The target is a Roadblock/LAMTOR2 domain-containing protein from the Terrabacteria group.

Target sequence: MELDEILSNLIENVDGAIGAAVGGLDGLLVEQFPADARVPLSSLVAENANLIRNTVNAYKTVLNLGAVGEMIVQSDKVMSYLRPITGDFFLTLVLEPKGNLGKARLMSNEAVRQLKGTLS

Starting antibody Fv, with each chain numbered sequentially: VH: QVQLVQSGSELKKPGASVKVSCKASEYSFTKYAMNWVKQAPGQGFEWMGWIGSFMDQLTYAQGFTGRFVFSLDTSVSTAYLQISSLKAEDTATYYCANLGRPKKSYWGQGTTVTVSS VL: DVVMTQTPPSLPVNPGEPASISCRSSQSLLNQFGHNLLHWYLQKPGQSPQLLIYKASKRASGVPDRFSGSGSGTDFTLKISWVEAEDVGVYFCSQNLNGRVTFGGGTKLEIK

The two are predicted to dock like this:
Amino acid sequence: MELDEILSNLIENVDGAIGAAVGGLDGLLVEQFPADARVPLSSLVAENANLIRNTVNAYKTVLNLGAVGEMIVQSDKVMSYLRPITGDFFLTLVLEPKGNLGKARLMSNEAVRQLKGTLS
Amino acid sequence: QVQLVQSGSELKKPGASVKVSCKASEYSFTKYAMNWVKQAPGQGFEWMGWIGSFMDQLTYAQGFTGRFVFSLDTSVSTAYLQISSLKAEDTATYYCANLGRPKKSYWGQGTTVTVSS
Amino acid sequence: DVVMTQTPPSLPVNPGEPASISCRSSQSLLNQFGHNLLHWYLQKPGQSPQLLIYKASKRASGVPDRFSGSGSGTDFTLKISWVEAEDVGVYFCSQNLNGRVTFGGGTKLEIK
């Protein structure tokens, strides 16, 4: 299954989802859906890569508090749901502010499982 | 499954206005913009632009920036195309369409606007 | 604006024979992720368009495997391995590379 197909299935099944991306921890955008996204997914991946890298290192290495499972960034215009996929990659799922976070978690579990199989 | 149902065809005189509706089943204008497409009799398609509700996103194609107005009423899942100061060259079938999905497209049945003296 | 040039404009064909339609774009339709954002539609007489092929080579749901798409960058081809009477209509290519859509001029496929 292609990366953009995994992302499209994810956003199709989450109420309020408006875009999704796979990013590298180096800040590079690996894939996105939609291809002509109305959300600045490239910029979000670049900024979120810094946040994820620092937070994962802080929890696992500096503070010895374990692996980070997810991060959520809520603004007045969007909710960004962030998931590590592997040591090198992460998922960004963007929802409208009142999007269904519970469904986002559930559907992201499947998406991350599929992405791990494709990105290794 | 998305269904797009458009308002009925119309016969208009030059200088009049028309408002075409496109009602969508199970459609999120935040997630997917609604496209408008013109097909003149016996001719191909011209993309007119799109409208979505997320961050007031709106784009008109070149040639459709004057007399053409897109609008949404998200409370009834309906998109609108209004054409003012109708001209004979506006005679066409107008479609609403979801063109942004990689595996599927959804098109309304078309609304034929005929402008004649 | 991306210009889409489609040939031939008319394609008379006998039933059971192959058909081939060409679409050429004024710029590459290959996006930064390696996807060709070129799509093929069929408008049967009196109907709305239906999607046949997306991303240059992928068949839409319910489309027979006698329809195939190929090409990359600026040069794309739709092939019908054998034409049936139900295939009559106007075929269009389209692109949506930068969120703006353009269409080819169409190819009218007719039975001889």

All structures and outcomes here come from prediction, and none has been measured in an experiment.

## Trial 1

Heavy-chain Q57W with light-chain F33W and K58Y makes a far poorer predicted binder than the starting design, which remains the incumbent. Originally, Q57 hydrogen-bonds to the backbone of target R38, F33 lies against target L29 through Q32, and K58 pairs with target E2. The variant cannot be placed reliably, so added bulk and lost charge are only possible causes.

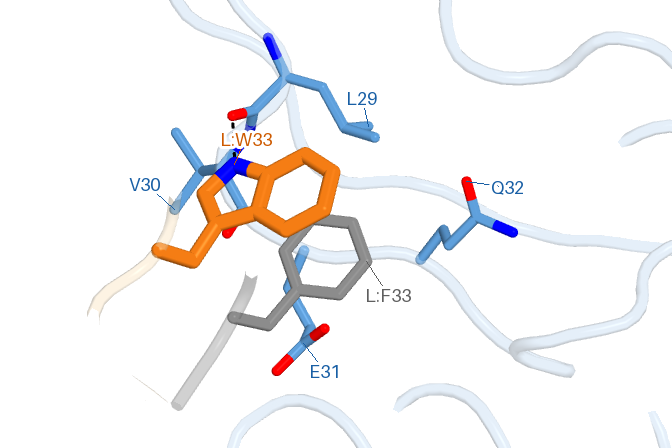
Light-chain F33W beside target L29 through Q32, with the old side chain gray, the new one orange and target residues blue. Dashes in these pictures mark polar contacts in a single prediction; some don't hold up in repeat predictions, and the text doesn't count them.

## Trial 2

With light-chain N31D and K55Y, computed binding goes down sharply. N31 has no stable contact, whereas K55 in CDR-L2 forms salt bridges with target E2 and D4. No dependable pose emerges, but a more negative light chain plausibly suits this acidic patch poorly.

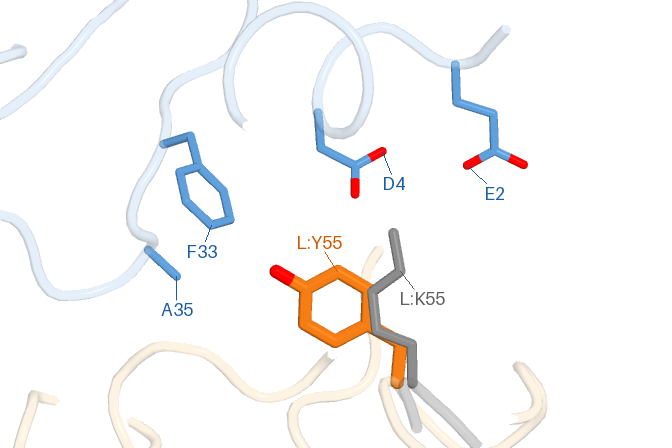
Light-chain K55Y with target E2, D4, F33 and A35.

## Trial 3

Light-chain F33Y and G99L come out far behind in the prediction. Tyrosine adds a hydroxyl to the CDR-L1 ring covering target L29 through Q32, while leucine enlarges a CDR-L3 residue that grazes target D36. Either might crowd the interface, but the modelled complex is too uncertain to tell.

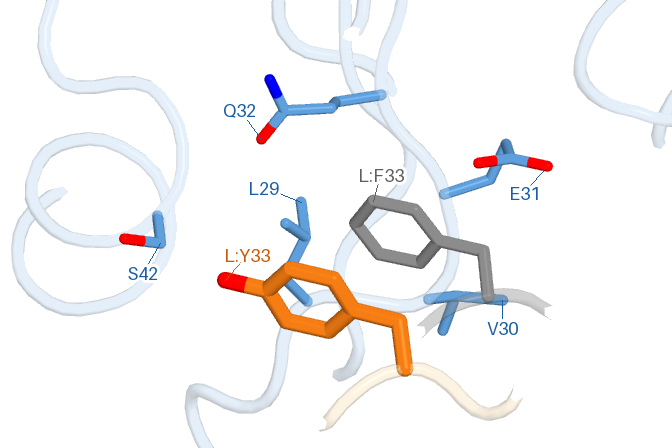
Light-chain F33Y with target L29 through Q32 and S42.

## Trial 4

Heavy-chain K31L, Q57E and P102Y give a far better predicted binder, which becomes the incumbent. L31 gives up hydrogen bonds to the backbone of target I11 and V14 and rests against I11 and P34. E57 forms a salt bridge with target R38. In CDR-H3, Y102 keeps proline's contact with target F33 and also reaches E5 and D4, hydrogen-bonding to the latter. This trial alone cannot apportion the gain.

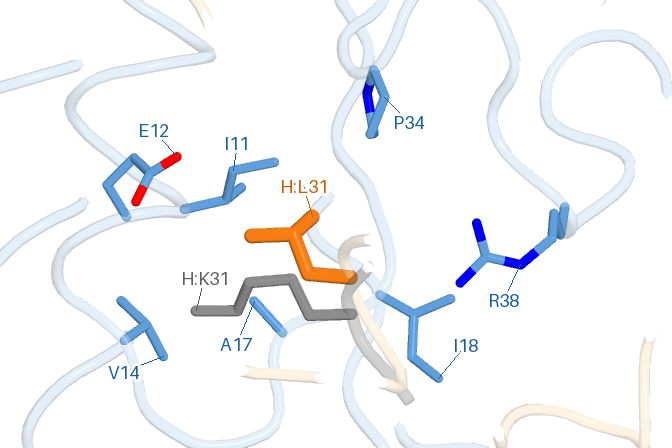
Heavy-chain K31L among target residues including I11, V14 and P34.

## Trial 5

Reverting two edits, through heavy-chain L31K and E57Q, makes predicted binding stronger still, and the reversions are kept. K31 recovers its hydrogen bonds to the backbone of target I11 and V14, as does Q57 with target R38. The incumbent now differs from the start only by P102Y, which isolates that edit as a large gain, probably through its broader contact.

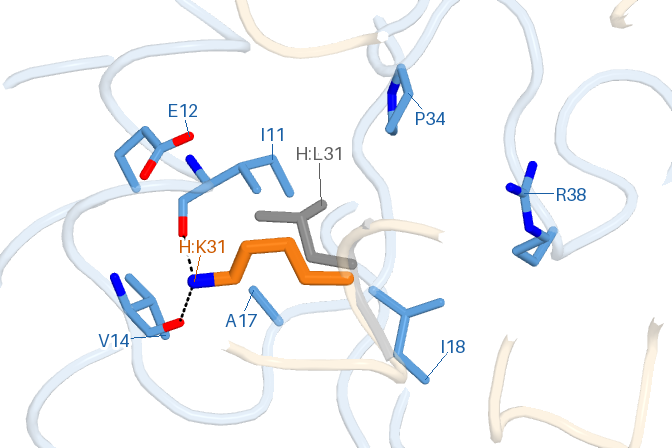
Heavy-chain L31K among target residues including I11, V14 and A17.

## Trial 6

Computed binding goes up with heavy-chain R101M and Y102L, and both are carried forward. M101 loses the salt bridge to target E12 and makes only glancing contact. L102 loses the hydrogen bond to target D4 but still fits against D4, E5, S8 and F33. Nonpolar fit may matter more here than those polar bonds, although the contacts do not clearly explain the gain.

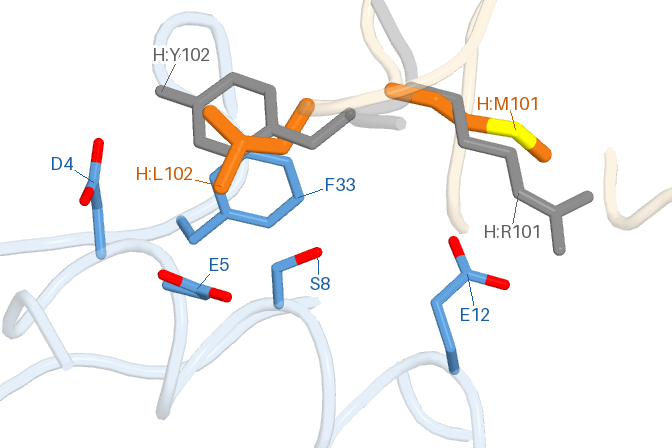
Heavy-chain R101M and Y102L with target D4, E5, S8, E12 and F33.

## Trial 7

The variant with heavy-chain L102T and light-chain F33Y is predicted to bind much more weakly. It has no trustworthy pose. Threonine would offer the target helix less nonpolar surface than leucine, but F33Y also appeared in the large loss of trial 3, so either edit could be responsible.

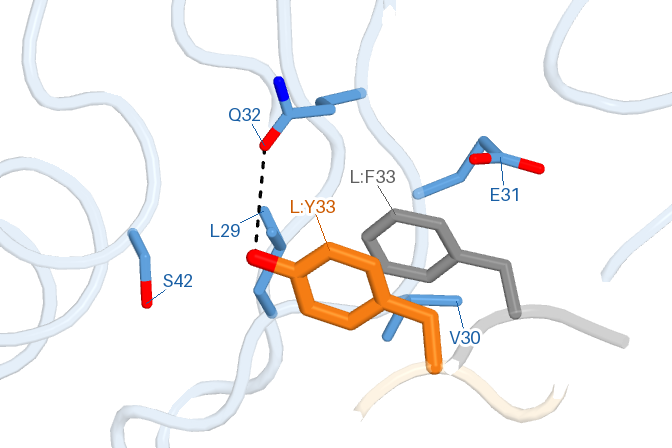
Light-chain F33Y beside target L29 through Q32 and S42.

## Trial 8

Heavy-chain Q57P leaves computed binding about the same, and the incumbent stays. Proline loses the hydrogen bond to the backbone of target R38 and only brushes that residue, suggesting that this CDR-H2 bond contributes little.

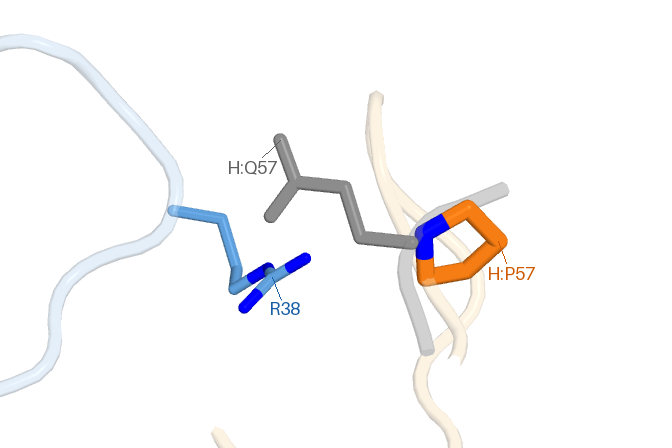
Heavy-chain Q57P with target R38.

## Trial 9

Heavy-chain G52M comes out ahead in the prediction and joins the incumbent. Glycine makes no lasting contact, whereas methionine extends from CDR-H2 to lie against target R38. Elsewhere, heavy-chain K31 gains a hydrogen bond to the backbone of target A17 and light-chain L37 meets target A35, though heavy-chain T30 and F54 lose some packing. The flexible side chain probably fills unused space beside the arginine.

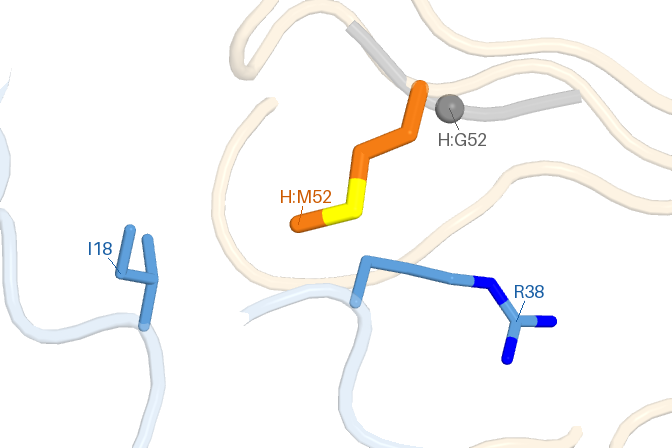
Heavy-chain G52M with target I18 and R38.

## Trial 10

Predicted binding is weaker with heavy-chain M55I and light-chain F33L. I55 trades a marginal contact with target K77 for packing against R38, while L33 keeps target L29 and E31 but loses V30 and Q32. Leucine may cover this strand less well than a flat ring, though its effect is not isolated.

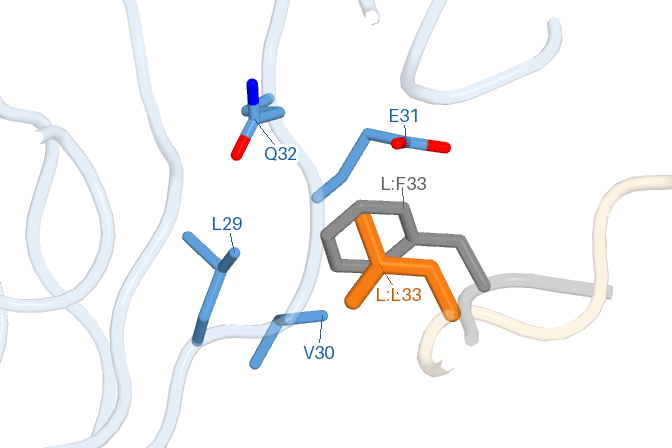
Light-chain F33L with target L29 through Q32.

## Trial 11

Heavy-chain G100P with light-chain F33Y and K55H sends computed binding far down. P100 loses glycine's faint contact with target F33 and P34, and Y33 reaches only target L29 and Q32. Histidine, mostly uncharged at neutral pH, keeps neither of lysine's salt bridges to target E2 and D4. Any of these losses could contribute.

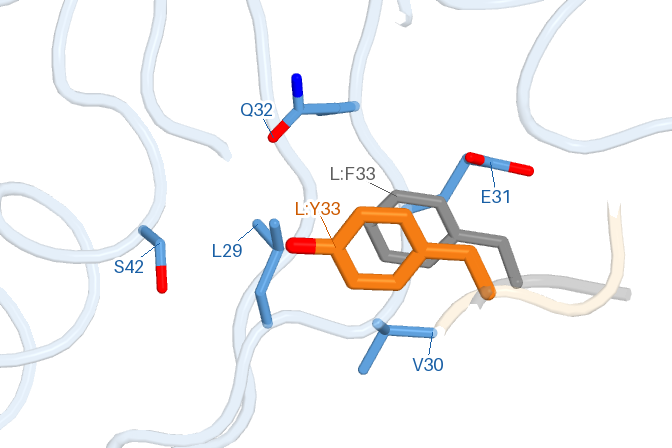
Light-chain F33Y shown with target L29 through Q32 and S42.

## Trial 12

Heavy-chain Y32S and Q57M yield a much poorer predicted binder. Y32 in CDR-H1 hydrogen-bonds to target E12 and lies against E12 and P34, contacts that the short serine loses. M57 touches target R38 without bonding to its backbone. Because that bond was dispensable in trial 8, Y32S is the likelier cause.

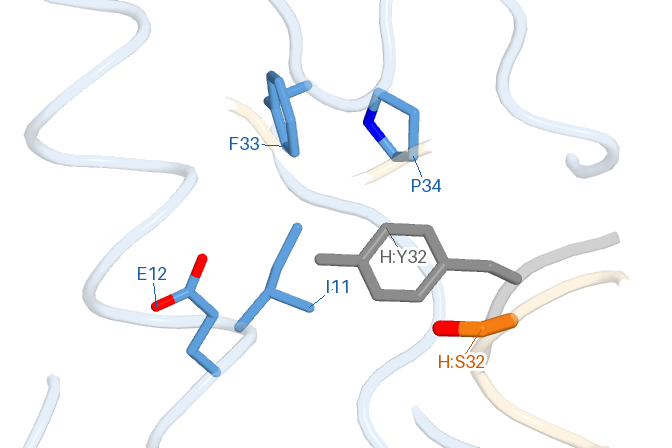
Heavy-chain Y32S with target I11, E12, F33 and P34.

## Trial 13

Together, heavy-chain W50N and F54L and light-chain K55D come out behind in the prediction. N50 replaces tryptophan's packing against target R38 with a hydrogen bond. L54 retains target I18 but no longer reaches V39 or V78, and D55 puts a negative charge near target D4. Reduced hydrophobic coverage and charge repulsion are both plausible costs.

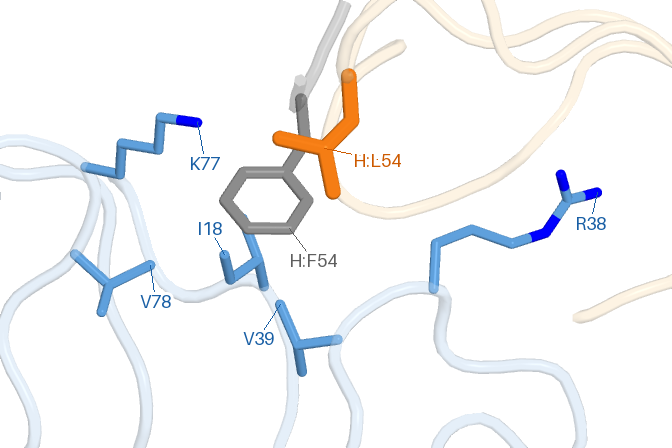
Heavy-chain F54L with target I18, R38, V39, K77 and V78.

## Trial 14

With heavy-chain Y32I alone, the design is predicted to bind far more weakly. Isoleucine holds neither target E12 nor P34, and neighbouring heavy-chain K31 loses its bond to target A17. Hydrophobicity alone seems insufficient: as with serine, the reach of the ring and its hydroxyl is missing.

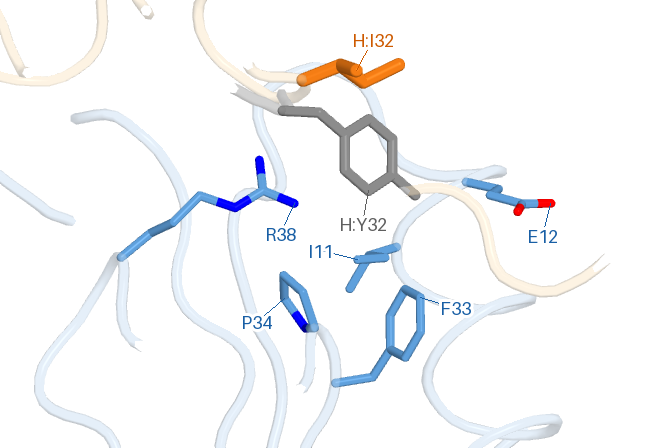
Heavy-chain Y32I with target I11, E12, F33, P34 and R38.

## Trial 15

Computed binding goes down with heavy-chain K31G and light-chain F33L. Glycine forfeits lysine's hydrogen bonds to the target backbone, and adjacent heavy-chain Y32 loses target E12 and P34. L33 again misses target V30 and Q32. The edits cannot be separated, but K31 may help hold its neighbour in place.

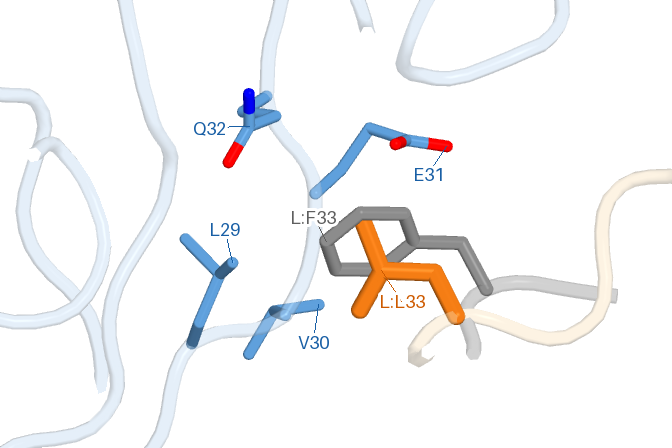
Light-chain F33L beside target L29 through Q32.

## Trial 16

Predicted binding is essentially unchanged by heavy-chain K103D, which is not adopted. Lysine forms a salt bridge with target E5, whereas aspartate makes no persistent contact. Tolerance of this charge reversal suggests that the bridge adds little.

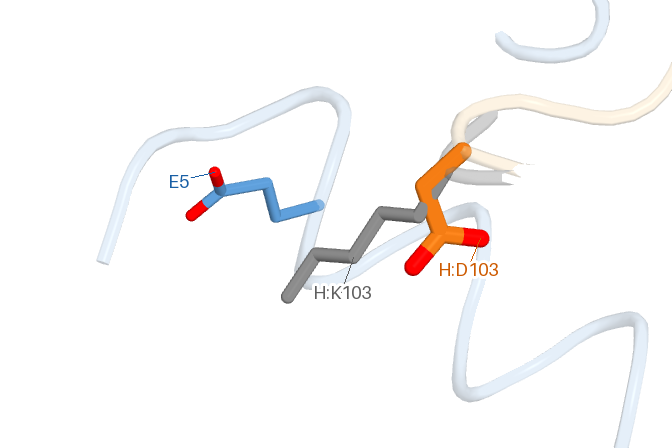
Heavy-chain K103D with target E5.

## What the predictions favor

The best design is the incumbent from trial 9. It carries heavy-chain G52M, R101M and P102L, and is a far better predicted binder than the start.

Final sequence: VH: QVQLVQSGSELKKPGASVKVSCKASEYSFTKYAMNWVKQAPGQGFEWMGWIMSFMDQLTYAQGFTGRFVFSLDTSVSTAYLQISSLKAEDTATYYCANLGMLKKSYWGQGTTVTVSS VL: DVVMTQTPPSLPVNPGEPASISCRSSQSLLNQFGHNLLHWYLQKPGQSPQLLIYKASKRASGVPDRFSGSGSGTDFTLKISWVEAEDVGVYFCSQNLNGRVTFGGGTKLEIK

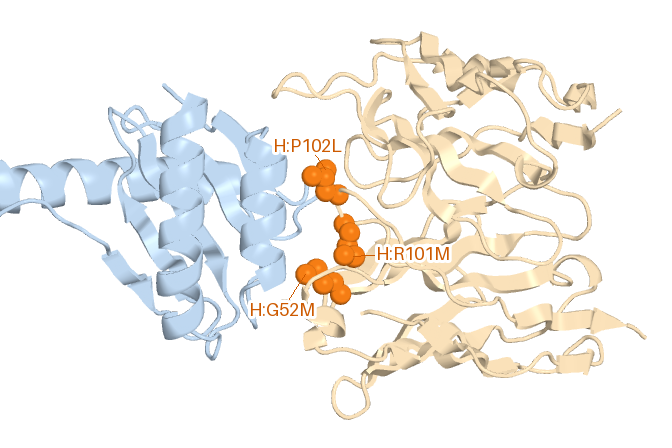
The final complex, with the target pale blue, the binder pale orange and side chains that differ from the start as orange spheres.

The clearest preferences lie in the heavy chain: tyrosine at 32 against target E12 and P34, methionine at 52 against target R38, and a large side chain, leucine or tyrosine, at 102 against target E5, S8 and F33.

Combined edits give less certain support for heavy-chain K31 donating hydrogen bonds to the target backbone, and for aromatic heavy-chain W50 and F54 covering target R38 and the hydrophobic I18, V39 and V78. They likewise favor light-chain F33 along target L29 through Q32, and positive light-chain K55 and K58 facing the acidic patch at target E2 and D4.

The predictions disfavor small or aliphatic residues at heavy-chain 32. Every variant replacing light-chain F33 or K55 also falls behind, although always alongside other edits. By contrast, the polar bonds from heavy-chain 57, 101 and 103 appear dispensable, so a modelled hydrogen bond or salt bridge is not by itself evidence that a position carries the interface.